# Side-chain chemistry at a minibinder interface with a hydrogenase maturation protease

A surface that mixes exposed methionines, valines and leucines with acidic residues poses a chemical problem: a binder must cover the nonpolar groups while leaving each nearby charge with water or a partner. The target here, a hydrogenase maturation protease from an unclassified Aquabacterium, presents such a surface to a helical minibinder of 80 residues. All structures and binding outcomes below are computed predictions, and none comes from an experiment.

Target sequence: MIMNNKAPILIMAVGNPSRGDDAFGPMLADQLLAWLDTQSEEVQARIELICDQQLMVEHVMDLSDRQLILFADAAAQGHEAVSLRTLSPLPTDQAVQGVNSHSCTPAQLLGLYQAMLMQVPPPAQLLSLSCHGFELGAPLSPQARAQFPQAMALLHQWLNDALNQVAPAITGRPHA

Starting binder sequence: DELEKEIERALEAAEKGENSDEVIKLIDKIFRRVIKMFNDGITDEEIAIFFYKLEKIFEIRRRRRRRRRKRRRRRRRRRR

Co-folded model of the target and the binder:
């Protein structure tokens, strides 16, 4: 089978929308969906958005056959910054140690990918927003709310760069 | 082989949609044993078979997550 039906650009948004600043990922996902609705079918076909409350080990299977990956997640450490940084896979022994905790970080997931598939994972970055609270039922903190527009600006810049880097799907070409 | 039996238990649990915690513990145990086998010089062919089985478990779990997401969207649009 030589045909790949997965979108080459994956955005993995992670967070619990009912837990304060952990709503960052889901809120970003809602904004991204709205933006995608305004884009051509060609652009929409190149981007897959997955939004889940937490990363699980089986998400390794969502990472394969991608050209670029962006994770969007609230940062547990409380600096006042929005950041976009390149991820490296954790070494196998560190990645495996996170499996039984029922929470998987993006770097651990990349490490599991590399160990299981014996391949370097696709290039991946993490867009994060500093978290100031995770209380059930809490709204986004004033700090996170103030920072969210900057996070969306970084997302749009990343998307623009990704779409310029990734070739459009070849429409009308016979599948072999 | 005890590892083979653990893999079969993990596959069955994943197919039944059983408690995610128990499936995760089995996956962790399998993963650690495969790494130990690799360090102990077990053949690449044998190790590859176990990684292939882990991929199957992960794909079953991935498909279940996608079906749950589709059901939530359909609930909003369902008529009786």
């Amino acid at each position: 089978m030589i045909m790949n039906n997965k979108a080459p650009i994956l955005i993995m948004a992670v967070g619990n929308p009912s837990r304060g600043d952990d709503a960052f990922g889901p809120m970003l996902a809602d904004q991204l969906l709205a933006w995608l609705d305004t884009q051509s079918e060609e652009v929409q076909a190149r981007i897959e958005l997955i939004c889940d409350q937490q990363l699980m080990v089986e998400h390794v299977m969502d990472l394969s056959d991608r050209q670029l990956i962006l994770f969007a997640d609230a940062a547990a450490q409380g600096h006042e910054a929005v950041s976009l940084r390149t991820l490296s896979p954790l070494p196998t022994d560190q990645a495996v140690q996170g499996v039984n905790s029922h929470s998987c970080t993006p770097a651990q997931l990349l490490g599991l990918y590399q160990a299981m598939l014996m391949q370097v994972p696709p290039p991946a970055q993490l867009l994060s927003l500093s978290c100031h609270g995770f209380e059930l039922g809490a709204p986004l903190s004033p700090q996170a709310r103030a920072q969210f527009p900057q996070a969306m600006a970084l997302l749009h810049q990343w998307l623009n760069d990704a779409l310029n880097q990734v070739a459009p799907a070849i429409t009308g070409r016979p599948h072999a | 082989d005890e590892l083979e039996k653990e893999i079969e238990r993990a596959l069955e649990a994943a197919e039944k949609g059983e408690n995610s915690d128990e499936v995760i513990k089995l996956i962790d145990k399998i993963f650690r044993r495969v790494i130990k086998m690799f360090n102990d010089g077990i053949t690449d062919e044998e190790i590859a078979i176990f990684f292939y089985k882990l991929e199957k478990i992960f794909e079953i779990r991935r498909r279940r997550r996608r079906r749950r997401r589709k059901r939530r969207r359909r609930r909003r649009r369902r008529r009786r």

Every substitution is in the binder. Each design is made from, and compared with, the running best, initially the starting sequence.

## The acidic patch and the Met116 surface

The first design combines R61N and R69L in helix 3. Binder Arg61 forms a salt bridge with target Glu58, while Arg69 pairs with target Asp52 and rests against Ile50. Together the substitutions are predicted to diminish binding sharply, and no reliable bound arrangement emerges. Lost charge pairing may be responsible, although the two effects cannot be separated here.

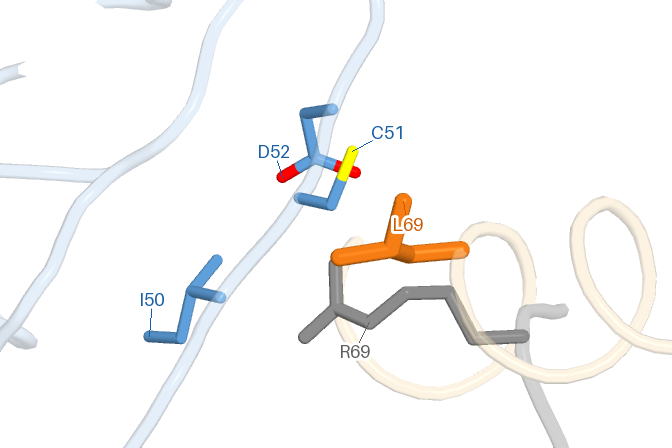
R69L overlaid on the earlier pose, with the old side chain gray, the new one orange, and target Ile50, Cys51 and Asp52 blue. Each close-up shows one of several predicted models, with close polar atoms joined by dashes; a bond that most other predictions lack is treated as absent in the text.

R62L replaces an arginine that lies against target Met61 and forms a salt bridge with Asp62. Predicted binding is essentially unchanged, and the substitution is not kept. Leucine touches target Glu58, His59, Met61 and Asp62, so its packing may offset the missing salt bridge.

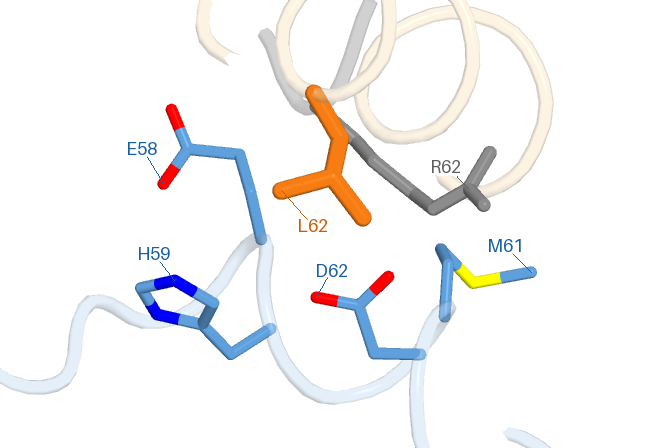
R62L beside target Glu58, His59, Met61 and Asp62.

Earlier in helix 3, F51K puts lysine in place of a ring that contacts target Met116. This is predicted to diminish binding greatly. The binder cannot be placed with confidence, plausibly because a charged amine is a poor cover for methionine.

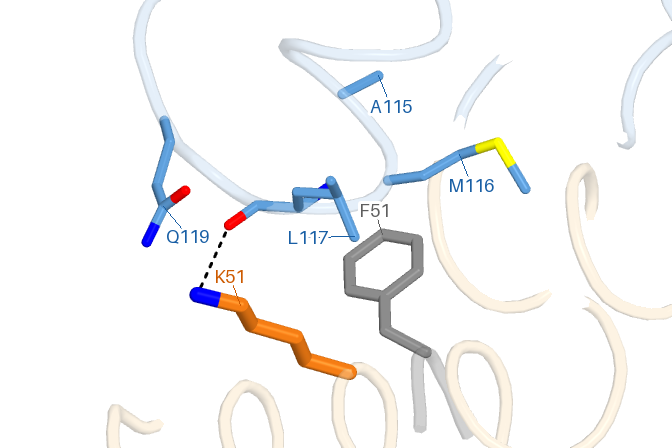
F51K with target Ala115, Met116, Leu117 and Gln119.

R62N and R69H together replace the arginines paired with target Asp62 and Asp52, respectively. Predicted binding is much diminished, leaving no dependable model of the complex. Both new side chains are shorter and largely uncharged, and either could contribute.

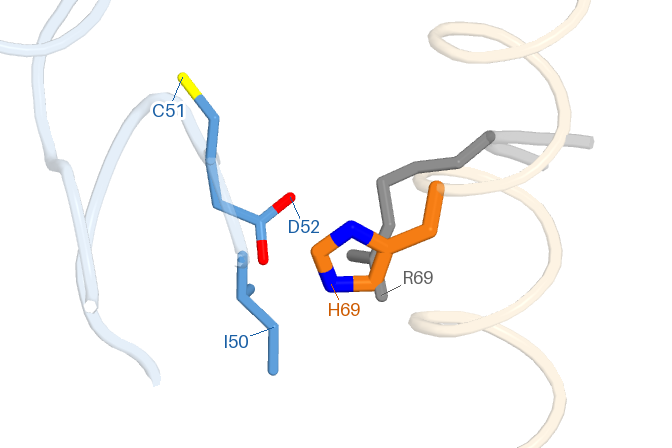
R69H overlaid on the earlier pose, near target Ile50, Cys51 and Asp52.

F51N exchanges the ring on target Met116 for a small, neutral amide. The change is predicted to diminish binding severely, and the binder's position becomes uncertain. Since lysine fares similarly, the likely cause is loss of hydrophobic bulk more than added charge.

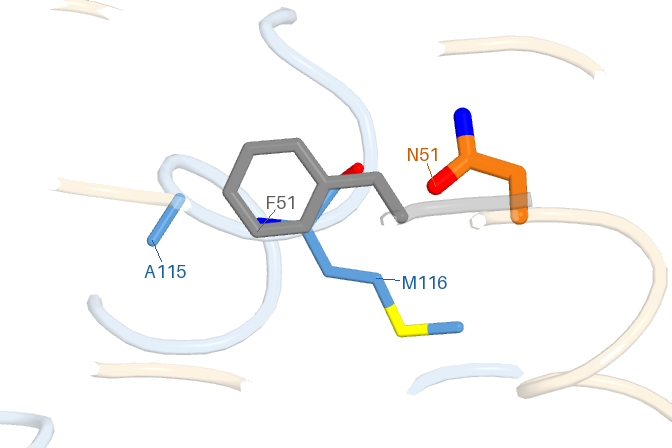
F51N beside target Ala115 and Met116.

On its own, R62N changes the arginine that meets target Met61 and Asp62. It is predicted to diminish binding strongly, with no trustworthy pose, so it could account for the earlier result with R69H. Arginine and leucine both offer nonpolar carbon and favor helices, whereas asparagine probably serves poorly in both respects.

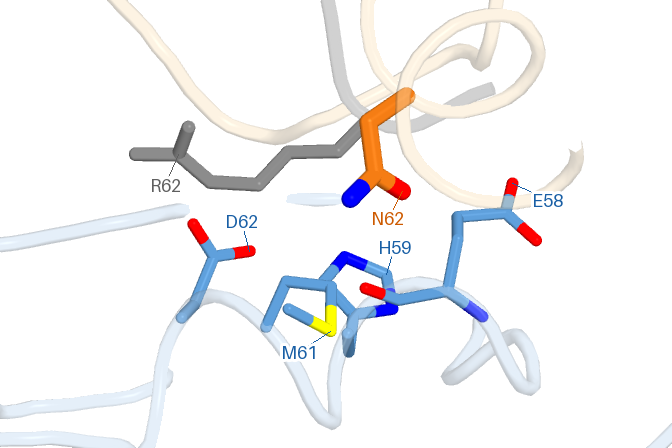
R62N overlaid on the earlier pose, with target Glu58, His59, Met61 and Asp62.

R69V shortens the side chain that reaches target Ile50 and Asp52. Binding is predicted to stay about level, and the running best is retained. Valine makes no persistent target contact, suggesting that this salt bridge is dispensable. That casts suspicion on R61N in the first design, though leucine at position 69 is not tested alone.

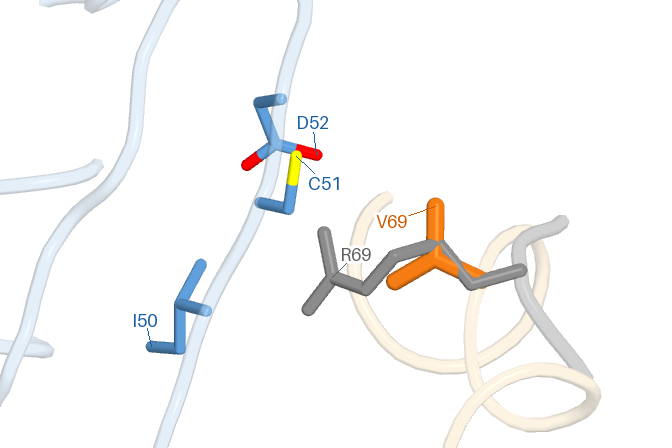
R69V near target Ile50, Cys51 and Asp52.

The next design joins S20I in helix 2 with F58K in helix 3. Binder Ser20 has no lasting target contact, whereas Phe58 sits among target Val57, Glu58, Val60, Met61 and Met116. The pair is predicted to diminish binding drastically and yields no reliable complex. A charge in this mostly nonpolar site is a plausible cause, but S20I may contribute.

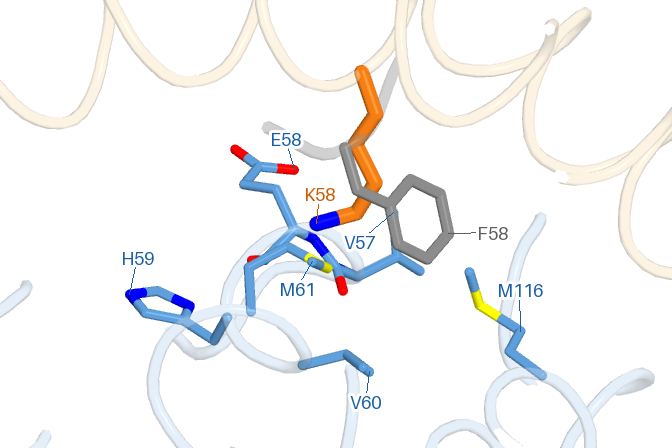
F58K overlaid on the earlier pose, among target Val57, Glu58, His59, Val60, Met61 and Met116.

L54Y enlarges a residue that only grazes target Met116, and the accompanying R61Q removes the charge paired with target Glu58. Modelled binding is greatly diminished, and the new contacts cannot be assigned. Crowding by tyrosine, loss of the salt bridge, or both could explain this.

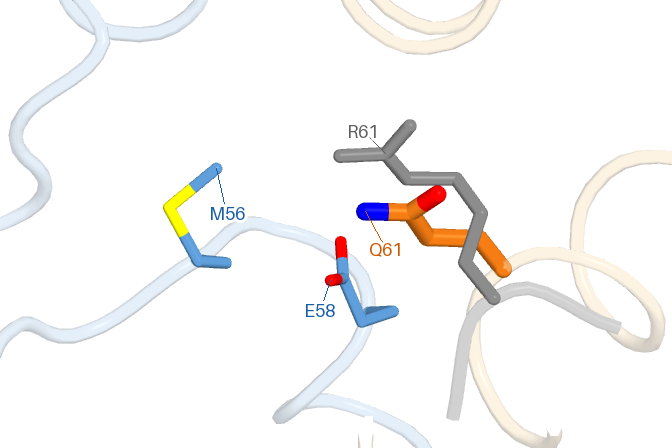
R61Q overlaid on the earlier pose, beside target Met56 and Glu58.

## The surface around target Met61

E55V replaces a helix 3 glutamate lying against target Met116 and Leu117. It is predicted to boost binding greatly, and this design becomes the running best. Valine keeps both contacts and adds target Met61, probably suiting these nonpolar neighbors better than a carboxylate that must shed water. The pose also shifts: binder Phe31 reaches target Val57, and binder Asp28 leaves target Val99 and Asn100 to hydrogen-bond with Ser101.

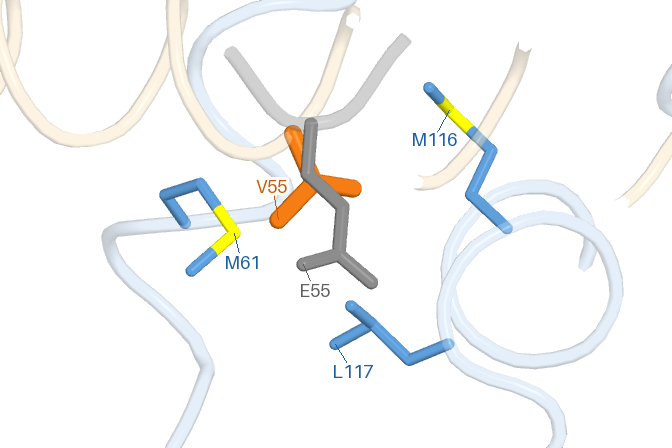
E55V with target Met61, Met116 and Leu117.

With Val55 carried forward, F58L replaces the ring now touching target Val57, Glu58, Met61 and Met116. The substitution is predicted to diminish binding. Leucine retains Val57 and Glu58 but loses the methionines, which suggests that this position needs reach as well as hydrophobicity.

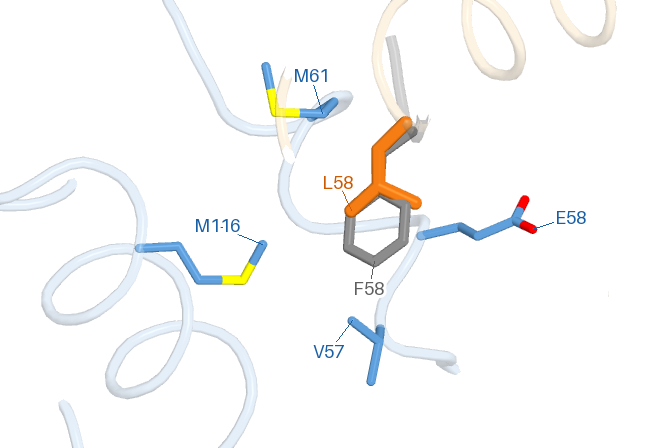
F58L among target Val57, Glu58, Met61 and Met116.

F58M alters the same ring, together with R65K at an arginine now paired with target Asp62. Here predicted binding diminishes steeply. In a shifted pose, binder Met58 touches only target Glu58, Lys65 has no stable partner, and Val55 loses target Leu117. Poorer packing and lost charge pairing may both contribute.

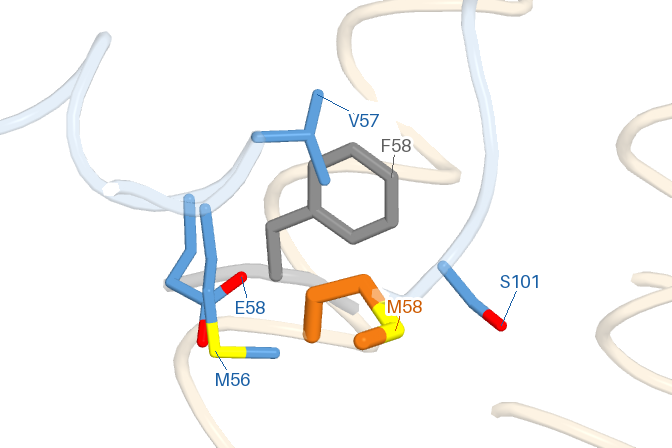
F58M with the old binder overlaid on the new pose, near target Met56, Val57, Glu58 and Ser101.

E59Y introduces an aromatic ring where the binder's glutamate contacts target Met61. It is predicted to diminish binding by a wide margin, and no convincing pose remains. Tyrosine may be too bulky here, but the contacts do not settle the cause.

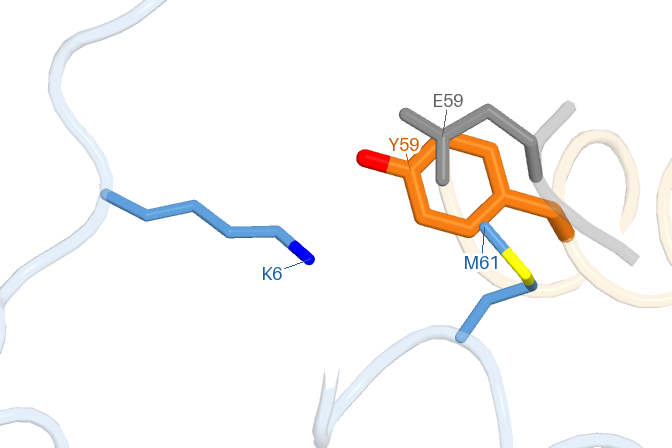
E59Y overlaid on the earlier pose, beside target Lys6 and Met61.

## Helix 2 and the flanks of helix 3

A13M in helix 1 is combined with D28P in helix 2. Binder Ala13 has no regular target partner, while Asp28 hydrogen-bonds to target Ser101 and touches His102. The combination is predicted to boost binding, and both substitutions join Val55 in the running best. Neither new residue keeps contact with the target. Elsewhere, binder Phe31 gains target Val96, Ile35 gains target Gln97, and Arg66 hydrogen-bonds to the backbone of target Asn5. Proline may adjust helix 2, or methionine may alter the binder's own packing, but neither can be credited alone.

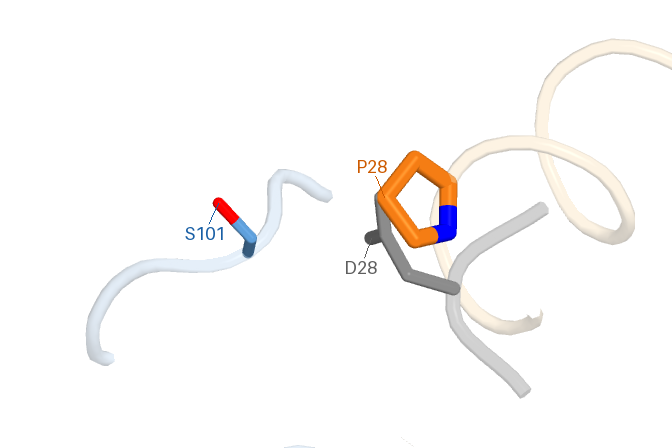
D28P with the old binder overlaid on the new pose, beside target Ser101.

F51K is made again in this background, where the ring covers target Ala115 and Met116. The prediction is for sharply diminished binding. Lysine hydrogen-bonds to the backbone of target Met116 and the pose moves, separating binder Phe31 from target Val57 and Val99. The polar bond apparently cannot replace the ring's packing.

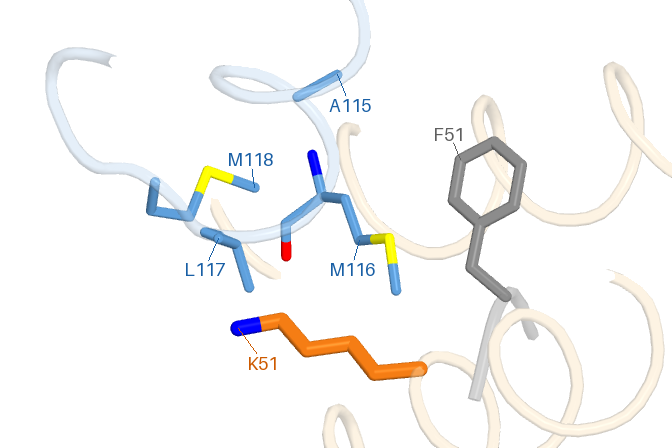
F51K with target Ala115, Met116, Leu117 and Met118.

P28A replaces a proline with no sustained target contact, while R77V, near the end of helix 3, replaces an arginine that pairs with target Asp37 and hydrogen-bonds to Gln44. These substitutions are predicted to diminish binding greatly. Binder Ala28 touches target Val99, Val77 finds no steady partner, and the shifted pose parts binder Ile35 from target Gln97 and binder Phe38 from target Val96. Either a change in helix 2 geometry or the lost polar contacts could be responsible.

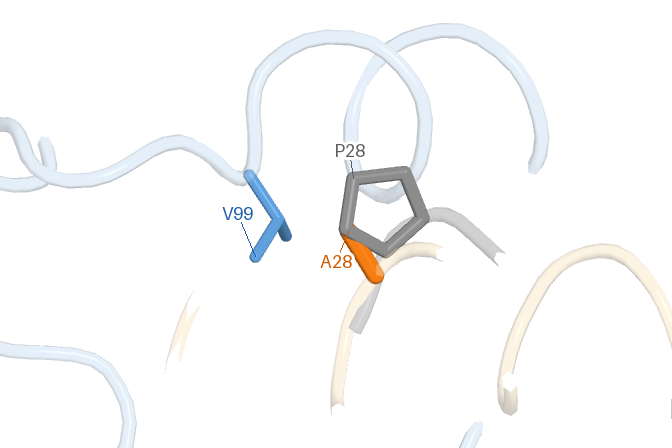
P28A with the old binder overlaid on the new pose, beside target Val99.

## The whole interface

The best design overall carries A13M, D28P and E55V. Relative to the start, these are predicted to boost binding greatly, and the interface is modelled with confidence.

Final binder sequence: DELEKEIERALEMAEKGENSDEVIKLIPKIFRRVIKMFNDGITDEEIAIFFYKLVKIFEIRRRRRRRRRKRRRRRRRRRR

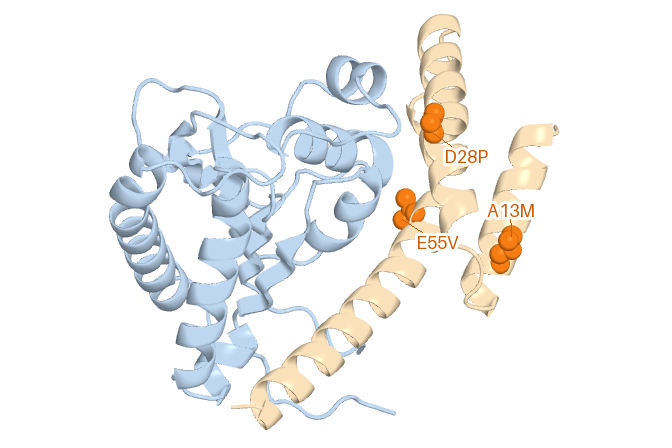
The final complex, with the target pale blue, the binder pale orange, and the side chains changed by A13M, D28P and E55V as orange spheres.

The predictions favor a hydrophobic center on helix 3 covering target Met61, Met116 and Leu117. Phenylalanine is the best residue tried at binder positions 51 and 58, and a small nonpolar valine at 55 gives the only gain traceable to a single substitution. On helix 2, Phe31, Ile35 and Phe38 extend the nonpolar face over target Val96. Met13 and Pro28 are favored as a pair, probably through an indirect effect.

Beyond this center, binder arginines meet the target's acids: Arg61 and Arg65 around Glu58 and Asp62, and Arg76 and Arg77 at Asp37. Keeping them is prudent, although none is tested alone. Position 62 accepts arginine or leucine, both able to lie against target Met61, and position 69 tolerates valine in the starting background.

The predictions disfavor lysine or asparagine at binder position 51, giving up the ring at 58, tyrosine at 59 and asparagine at 62. Overall, they favor nonpolar side chains of suitable size over the target's methionines, with positive charge directed toward the acidic surface alongside.